Mutating a nanobody against a putative quinol monooxygenase

The target is a putative quinol monooxygenase from Burkholderia vietnamiensis, and the sequence used may be just one domain of it. The site combines a helical stretch around A19 to A27, neighboring strands carrying A8, I10, Y40, M54 and E56, and a second helical segment with W67 and R68.

Target sequence: MSKQYVVATITADPRHVAAVEDALLSAVPAVRNEDGCEQYELHRHRDASHRFTMIERWRDEHALRAWRSAGIPDASACARR

Starting nanobody sequence: QVQLVESGGGLVQAGGSLRLSCAASGRTFGIIEMGWFRQAPGKERESVAAIRWTGGSTHYADSVKGRFTISRDNSKNTVYLQMNSLKPEDTAVYYCAAHAIKFSEDYSYRDYWGQGTQVTVSS

Co-folded model of the target and the binder:
């Protein structure tokens, strides 16, 4: 089972950069408590205040997929397809 | 990722007041902005008021400025719409909406909607 490494660049709409940063900062402690999360770090770009990078490491693909799908209601559309 | 439930709708006479509530649950840490939309019969859904999650700046449709106030309870994931000096033209289904980050591989923005609450203003 291979560890999953993610480097995600988030470009905030200039109209609400502060709200995006706060949302991402609030997510950090919550996501670090998710099953299989080994690393979840928010980085703000030094020369582009509206850009962020999230550095992630997950135990395996199952853990990453479970995180990315969590919080979706038991959606009948997904279940039917 | 985010679920929204509206409450507070009802029947009121013109000139009266109502207060709508919208409770957010789920991954509320991703919310960027919340607001209210409304849809009257035979009309398109329109923006009414919005509040930014951080900083609390607000925006209003011209037709409601001075009469409606959007606010947020700092201790709860709840947004309110205080509607004063109500007019029959305010009759509509009012929807709560949230603009939020979907925590996925691309961290996309998504809009989440409540079920709506009926507001009826009689003359």
């Amino acid at each position: 089972m291979s560890k999953q490494y993610v480097v995600a660049t988030i470009t905030a709409d200039p109209r609400h950069v502060a709200a995006v940063e706060d949302a991402l900062l609030s997510a950090v402690p919550a996501v670090r408590n998710e099953d299989g999360c080994e690393q979840y770090e928010l980085h703000r770009h030094r020369d582009a205040s509206h850009r962020f990078t999230m550095i992630e490491r997950w135990r395996d693909e199952h853990a990453l997929r479970a995180w990315r799908s969590a919080g979706i209601p038991d959606a009948s559309a997904c279940a039917r397809r | 990722q985010v679920q929204l439930v509206e409450s507070g709708g009802g029947l009121v006479q013109a000139g009266g007041s109502l207060r709508l509530s919208c409770a957010a649950s789920g991954r509320t840490f991703g919310i960027i902005e919340m607001g209210w939309f409304r849809q009257a019969p035979g009309k398109e859904r329109e923006s009414v008021a919005a509040i930014r999650w951080t900083g609390g700046s607000t925006h209003y449709a011209d037709s409601v400025k001075g009469r409606f106030t959007i606010s947020r309870d700092n201790s709860k994931n709840t947004v309110y719409l205080q509607m004063n000096s109500l007019k029959p033209e305010d009759t509509a289904v009012y929807y709560c909406a949230a603009h939020a980050i979907k925590f996925s591989e691309d961290y996309s923005y998504r809009d989440y909607w409540g079920q709506g609450t009926q507001v009826t203003v009689s003359s």

Numbering runs sequentially along each chain and follows no antibody scheme. All structures and outcomes here are computed, and none comes from an assay.

At the start, the nanobody's CDR1 meets the target's helices through R27, F29 and I32, CDR2 contributes R52 and T54, and CDR3 supplies I101, F103, E105, Y107 and Y109. Each mutant carries one nanobody mutation and is compared with the parent, the best design up to that point.

Changing S to T at position 104, in CDR3, leaves the ranking about the same. Serine only grazes the target's R68, and so does threonine. The added methyl group finds no real packing in this pose, and the starting design remains the parent.

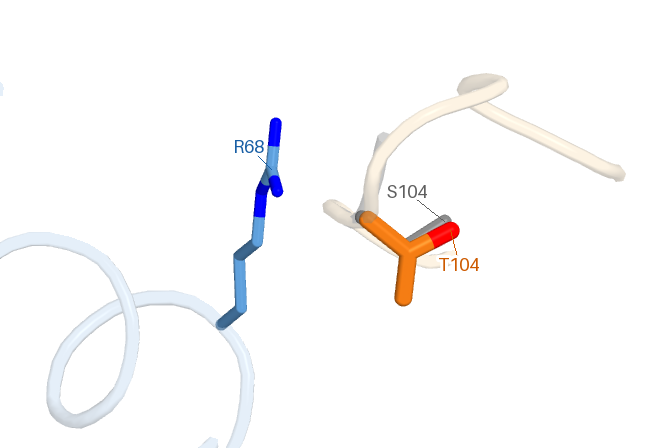
S to T at position 104 near the target's R68, with the old side chain in gray, the new one in orange and target residues in blue. Throughout, dashed lines are the polar contacts of just the one model drawn; some don't hold up in repeat predictions, and the text doesn't count them.

With T to S at position 54, in CDR2, predicted affinity is essentially unchanged. Threonine packs against the target's A19 and D22 and hydrogen bonds to D22. Serine loses the packing but keeps the bond, while the nanobody's R52 gains contact with the target's H16. The hydroxyl seems sufficient in this parent, which stays in place.

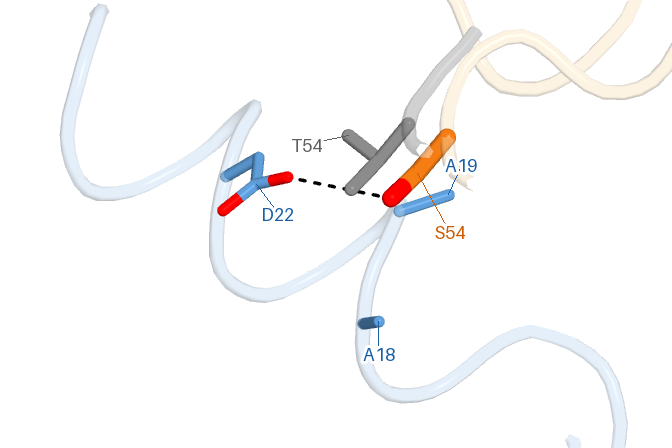
T to S at position 54, with the target's A18, A19 and D22.

The mutant with F to G at position 103, in CDR3, ranks far worse. The phenyl ring lies against the target's L24, A27 and W67, whereas glycine hardly reaches W67. The pose shifts, and the nanobody's F29 loses contact with the target's A30. Removing the side chain probably leaves a hydrophobic patch unfilled and loosens the loop.

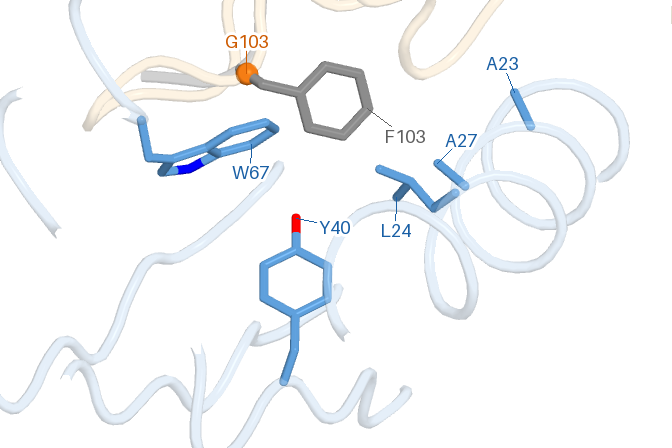
F to G at position 103, with the target's L24, A27 and W67.

Predicted affinity decreases with G to D at position 30, in CDR1. Glycine sits at the edge of the target's A23, and aspartate makes no stable contact. Elsewhere, despite some new packing, the nanobody's R27 loses its hydrogen bond to the target's W67 backbone and I101 loses its packing on the target's L24. A charged side chain may fit poorly so near a nonpolar surface.

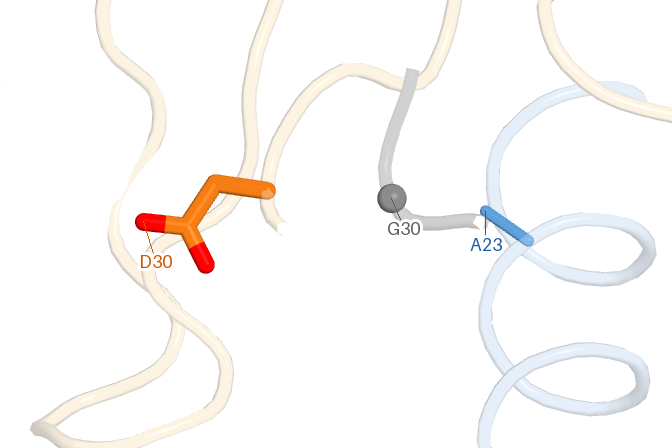
G to D at position 30, with the target's A23.

F to E at position 103 brings a large decrease in predicted affinity. The mutant has no reliably modelled pose, so its contacts cannot be read. The likely difficulty is that a carboxylate is costly to remove from water and is a poor replacement for a ring resting on the target's L24, A27 and W67.

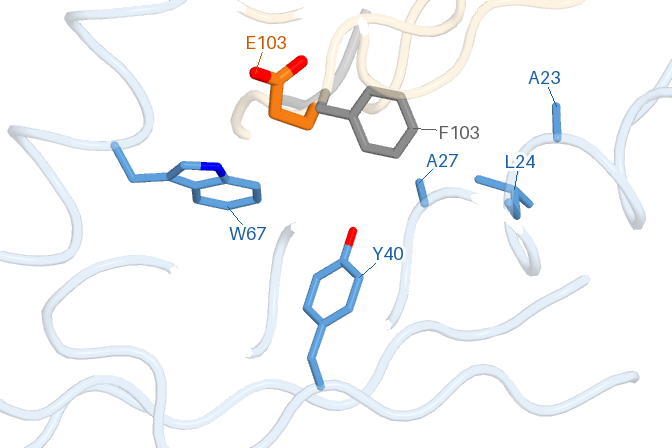
F to E at position 103, with the target's L24, A27 and W67.

Next, I to V at position 31, in CDR1, ranks level with the parent. Both side chains make only glancing contact with the target's A23, so the carbon that is removed seems to contribute little. The parent is kept.

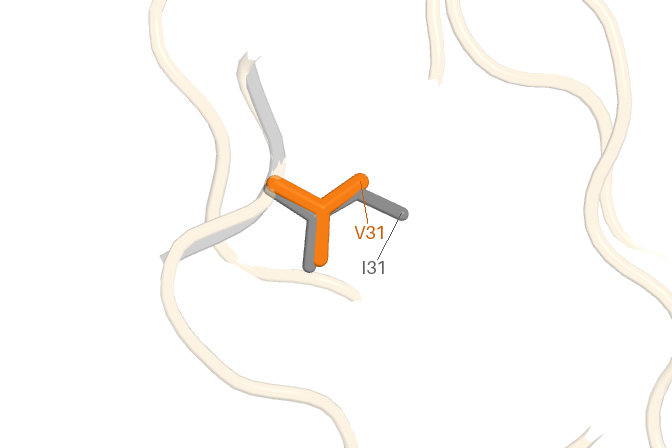
I to V at position 31, with no target residue close enough to be drawn.

F to L at position 103 makes no appreciable difference to the ranking. The ring's firm packing gives way to light contact with the target's L24, A27, V31, Y40 and W67. The pose shifts, the nanobody's R27 forms a salt bridge with the target's E34, and its S104 settles against the target's W67. Leucine's hydrophobic bulk and these adjustments may together make up for the ring, but the mutation is not kept.

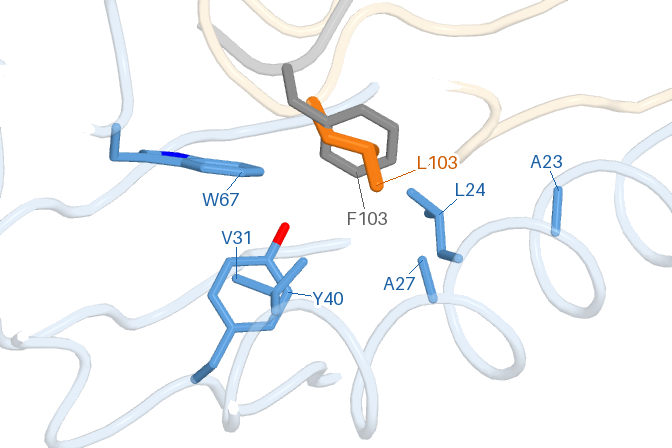
F to L at position 103, with the target's L24, A27, V31, Y40 and W67.

Changing Y to I at position 107, in CDR3, decreases predicted affinity. Tyrosine packs against the target's A8, I10, L24 and M54, and hydrogen bonds to Y40 and E56. Isoleucine retains only the packing on A8 and I10. Being shorter and lacking a hydroxyl, it apparently can neither fill this pocket nor satisfy its polar groups.

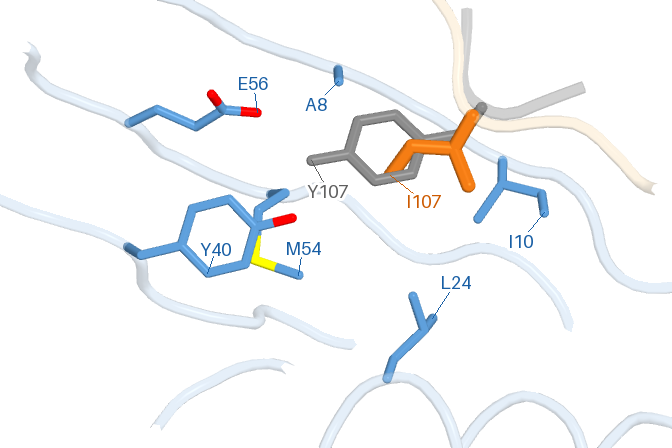
Y to I at position 107, with the target's A8, I10, L24, Y40, M54 and E56.

The mutant with T to G at position 28, in CDR1, ranks better and becomes the parent. Threonine has no steady contact, and glycine only brushes the target's W67, so the benefit is probably indirect. The nanobody's R27 leaves W67 for a salt bridge with the target's E34, its S104 now packs on W67, and its F29 loses contact with the target's A27. Glycine's backbone freedom may let the loop adopt this arrangement more comfortably.

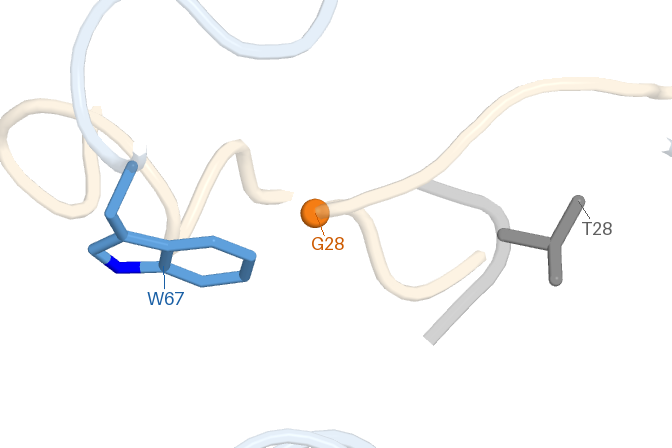
T to G at position 28, with the old binder laid onto the new pose and the target's W67 drawn.

On this new parent, I to L at position 101, in CDR3, leaves predicted affinity about where it was. Isoleucine here lightly touches the target's I10, V20, A23 and L24, while leucine packs more definitely on L24. Either isomer seems to suit this nonpolar surface, and isoleucine stays.

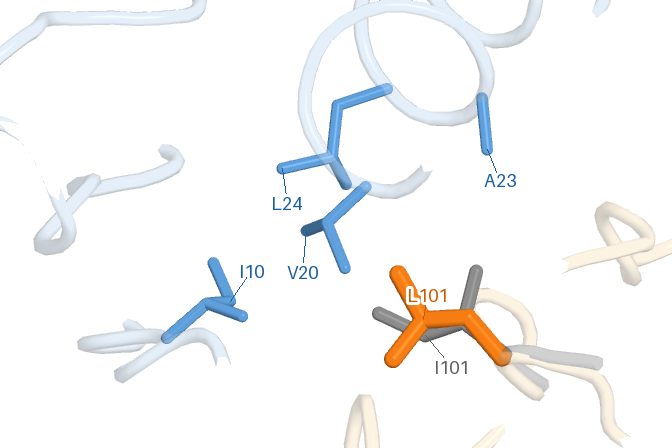
I to L at position 101, with the target's I10, V20, A23 and L24.

S to W at position 104 ranks far worse. Serine packs on the target's W67, and tryptophan extends the contact to R68 and G71. The added contacts do not explain the decline. One possibility is that the bulky indole fits only at the cost of strain in the loop or against the helix.

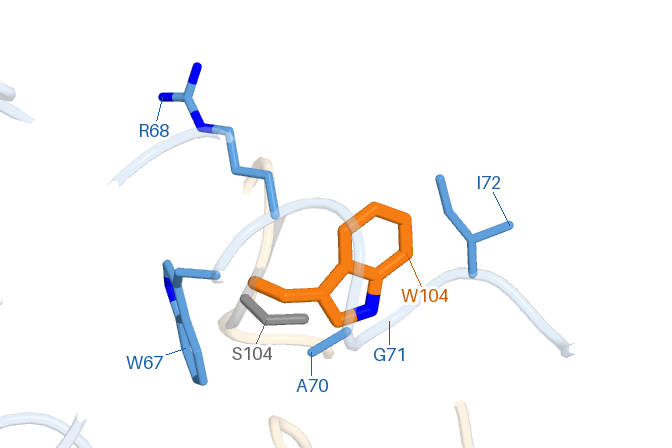
S to W at position 104, with the target's W67, R68 and G71.

Predicted affinity increases when S to T at position 104 is made on the current parent, and this mutant takes its place. Threonine keeps serine's packing on the target's W67 and adds packing on R68. The same mutation was neutral before glycine arrived at position 28, which suggests that the rearranged interface brings position 104 close enough for one extra methyl group to matter.

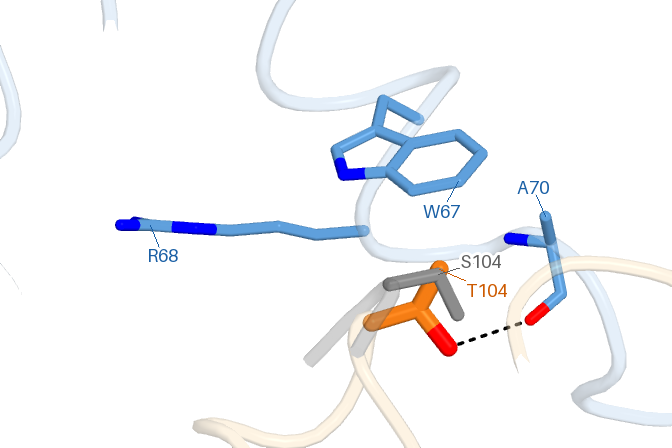
S to T at position 104, with the target's W67, R68 and A70.

T to S at position 54, repeated on the parent carrying G28 and T104, ranks worse. Threonine packs on the target's A18, A19 and D22. Serine keeps the alanine contacts and the hydrogen bond to D22 but no longer packs on D22, and a new salt bridge from the nanobody's D106 to the target's R68 does not make up the difference. The methyl group appears to matter more in this background.

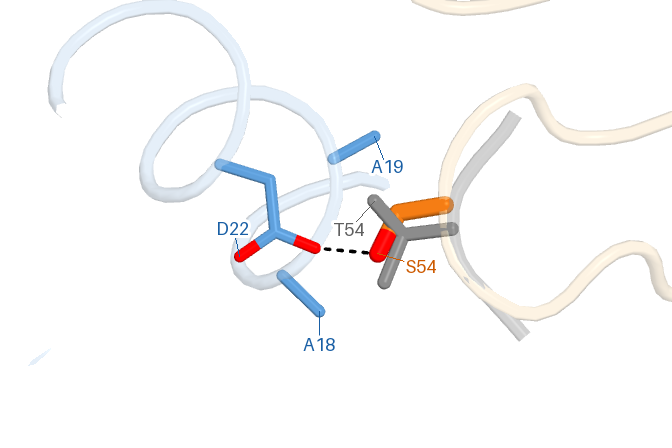
T to S at position 54, shown with the target's A18, A19 and D22.

With Y to Q at position 107, predicted affinity decreases sharply, and the mutant cannot be placed on the target with confidence. Glutamine can form hydrogen bonds, but it lacks the ring that lies against the target's A8, I10, L24 and M54. Together with the isoleucine mutant, this suggests that the pocket needs both a broad nonpolar surface and a polar tip.

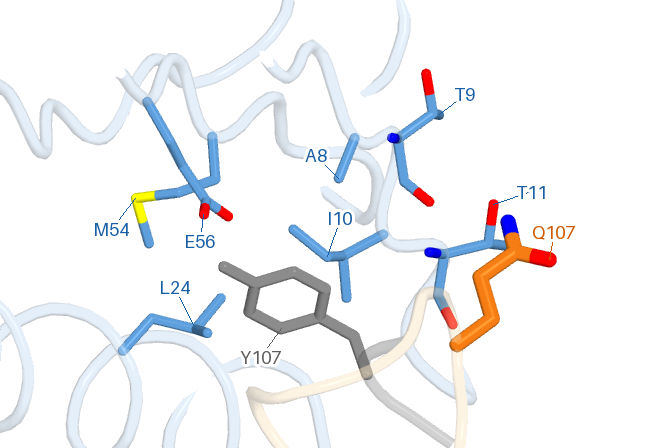
Y to Q at position 107, with the mutant laid onto the parent's pose and the target's A8, I10, L24, M54 and E56 drawn.

F to M at position 103 ranks below the parent. Phenylalanine now packs on the target's A23, L24 and A27, while methionine reaches L24, A27, Y40 and W67. The pose shifts, and although some contacts form elsewhere, the nanobody's I32 loses the target's H16 and V20, and R52 loses its hydrogen bond to the target's R15 backbone. The flexible chain may hold the nanobody less well in register than the ring does.

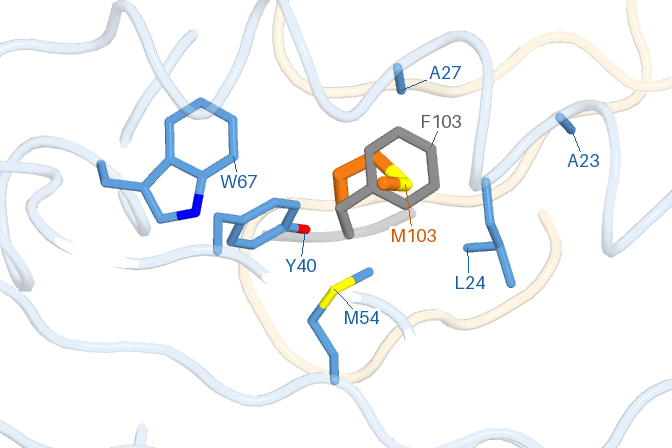
F to M at position 103, with the target's A23, L24, A27, Y40 and W67.

T to K at position 54 lowers predicted affinity. Lysine keeps the packing on the target's A18, A19 and D22 and turns the hydrogen bond with D22 into a salt bridge. Meanwhile, the nanobody's Y109 switches its backbone hydrogen bond from the target's T11 to D13. The contacts give no clear cause, though a charge pair may not repay the cost of ordering a long side chain.

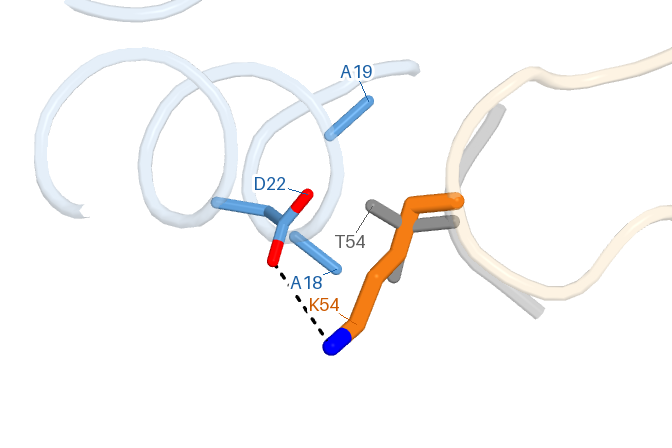
T to K at position 54, with the target's A18, A19 and D22.

The mutant with K to L at position 102, in CDR3, ranks better and becomes the parent. Lysine only skims the target's A70, leucine has no stable target contact, and the nanobody's R52 loses its hydrogen bond to the target's R15 backbone. None of this accounts for the gain, which might come from the loop's shape or the removal of a charge.

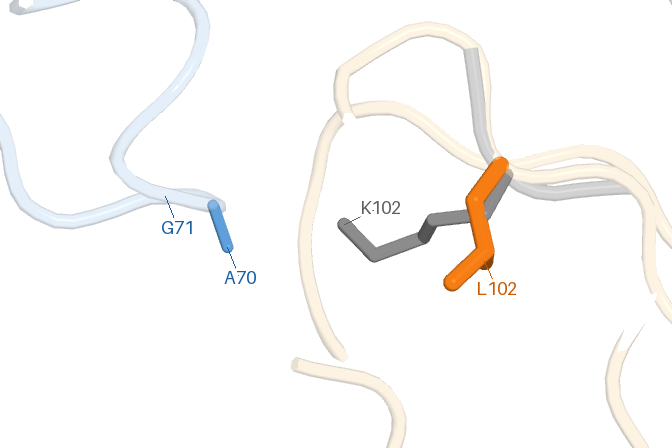
K to L at position 102, with the target's A70 and G71.

The best design overall carries T to G at position 28, K to L at position 102 and S to T at position 104. It ranks far better than the starting nanobody, and its interface is predicted with confidence.

Final nanobody sequence: QVQLVESGGGLVQAGGSLRLSCAASGRGFGIIEMGWFRQAPGKERESVAAIRWTGGSTHYADSVKGRFTISRDNSKNTVYLQMNSLKPEDTAVYYCAAHAILFTEDYSYRDYWGQGTQVTVSS

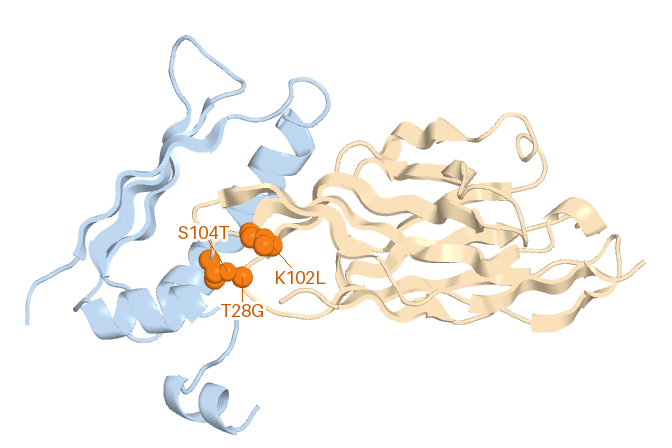
The whole final complex, with the target in pale blue, the nanobody in pale orange and the side chains that differ from the start as orange spheres.

Against this target, the predictions favor a binder anchored by two CDR3 residues. Position 107 is best as tyrosine, its ring against the target's A8, I10, L24 and M54 and its hydroxyl bonded to Y40 and E56. Position 103 needs hydrophobic bulk over the target's A23, L24 and A27. Phenylalanine serves well there, and leucine matches it in the starting background.

Around these anchors, the predictions favor compact threonines, one at position 54 against the target's A18, A19 and D22, and one at position 104 against W67 and R68. Glycine at position 28 and leucine at position 102 seem to help indirectly. The nanobody's R27 pairing with the target's E34, I32 on H16, A19 and V20, and Y109 on V20 and the T11 backbone complete the modelled interface, though these three positions are not themselves mutated.

The changes to avoid, by these predictions, are glycine, glutamate or methionine at 103, isoleucine or glutamine at 107, tryptophan at 104, aspartate at 30, and lysine or, in the improved background, serine at 54. Extra contacts alone do not ensure a better ranking, and a mutation that is neutral in one parent can help or hurt in another.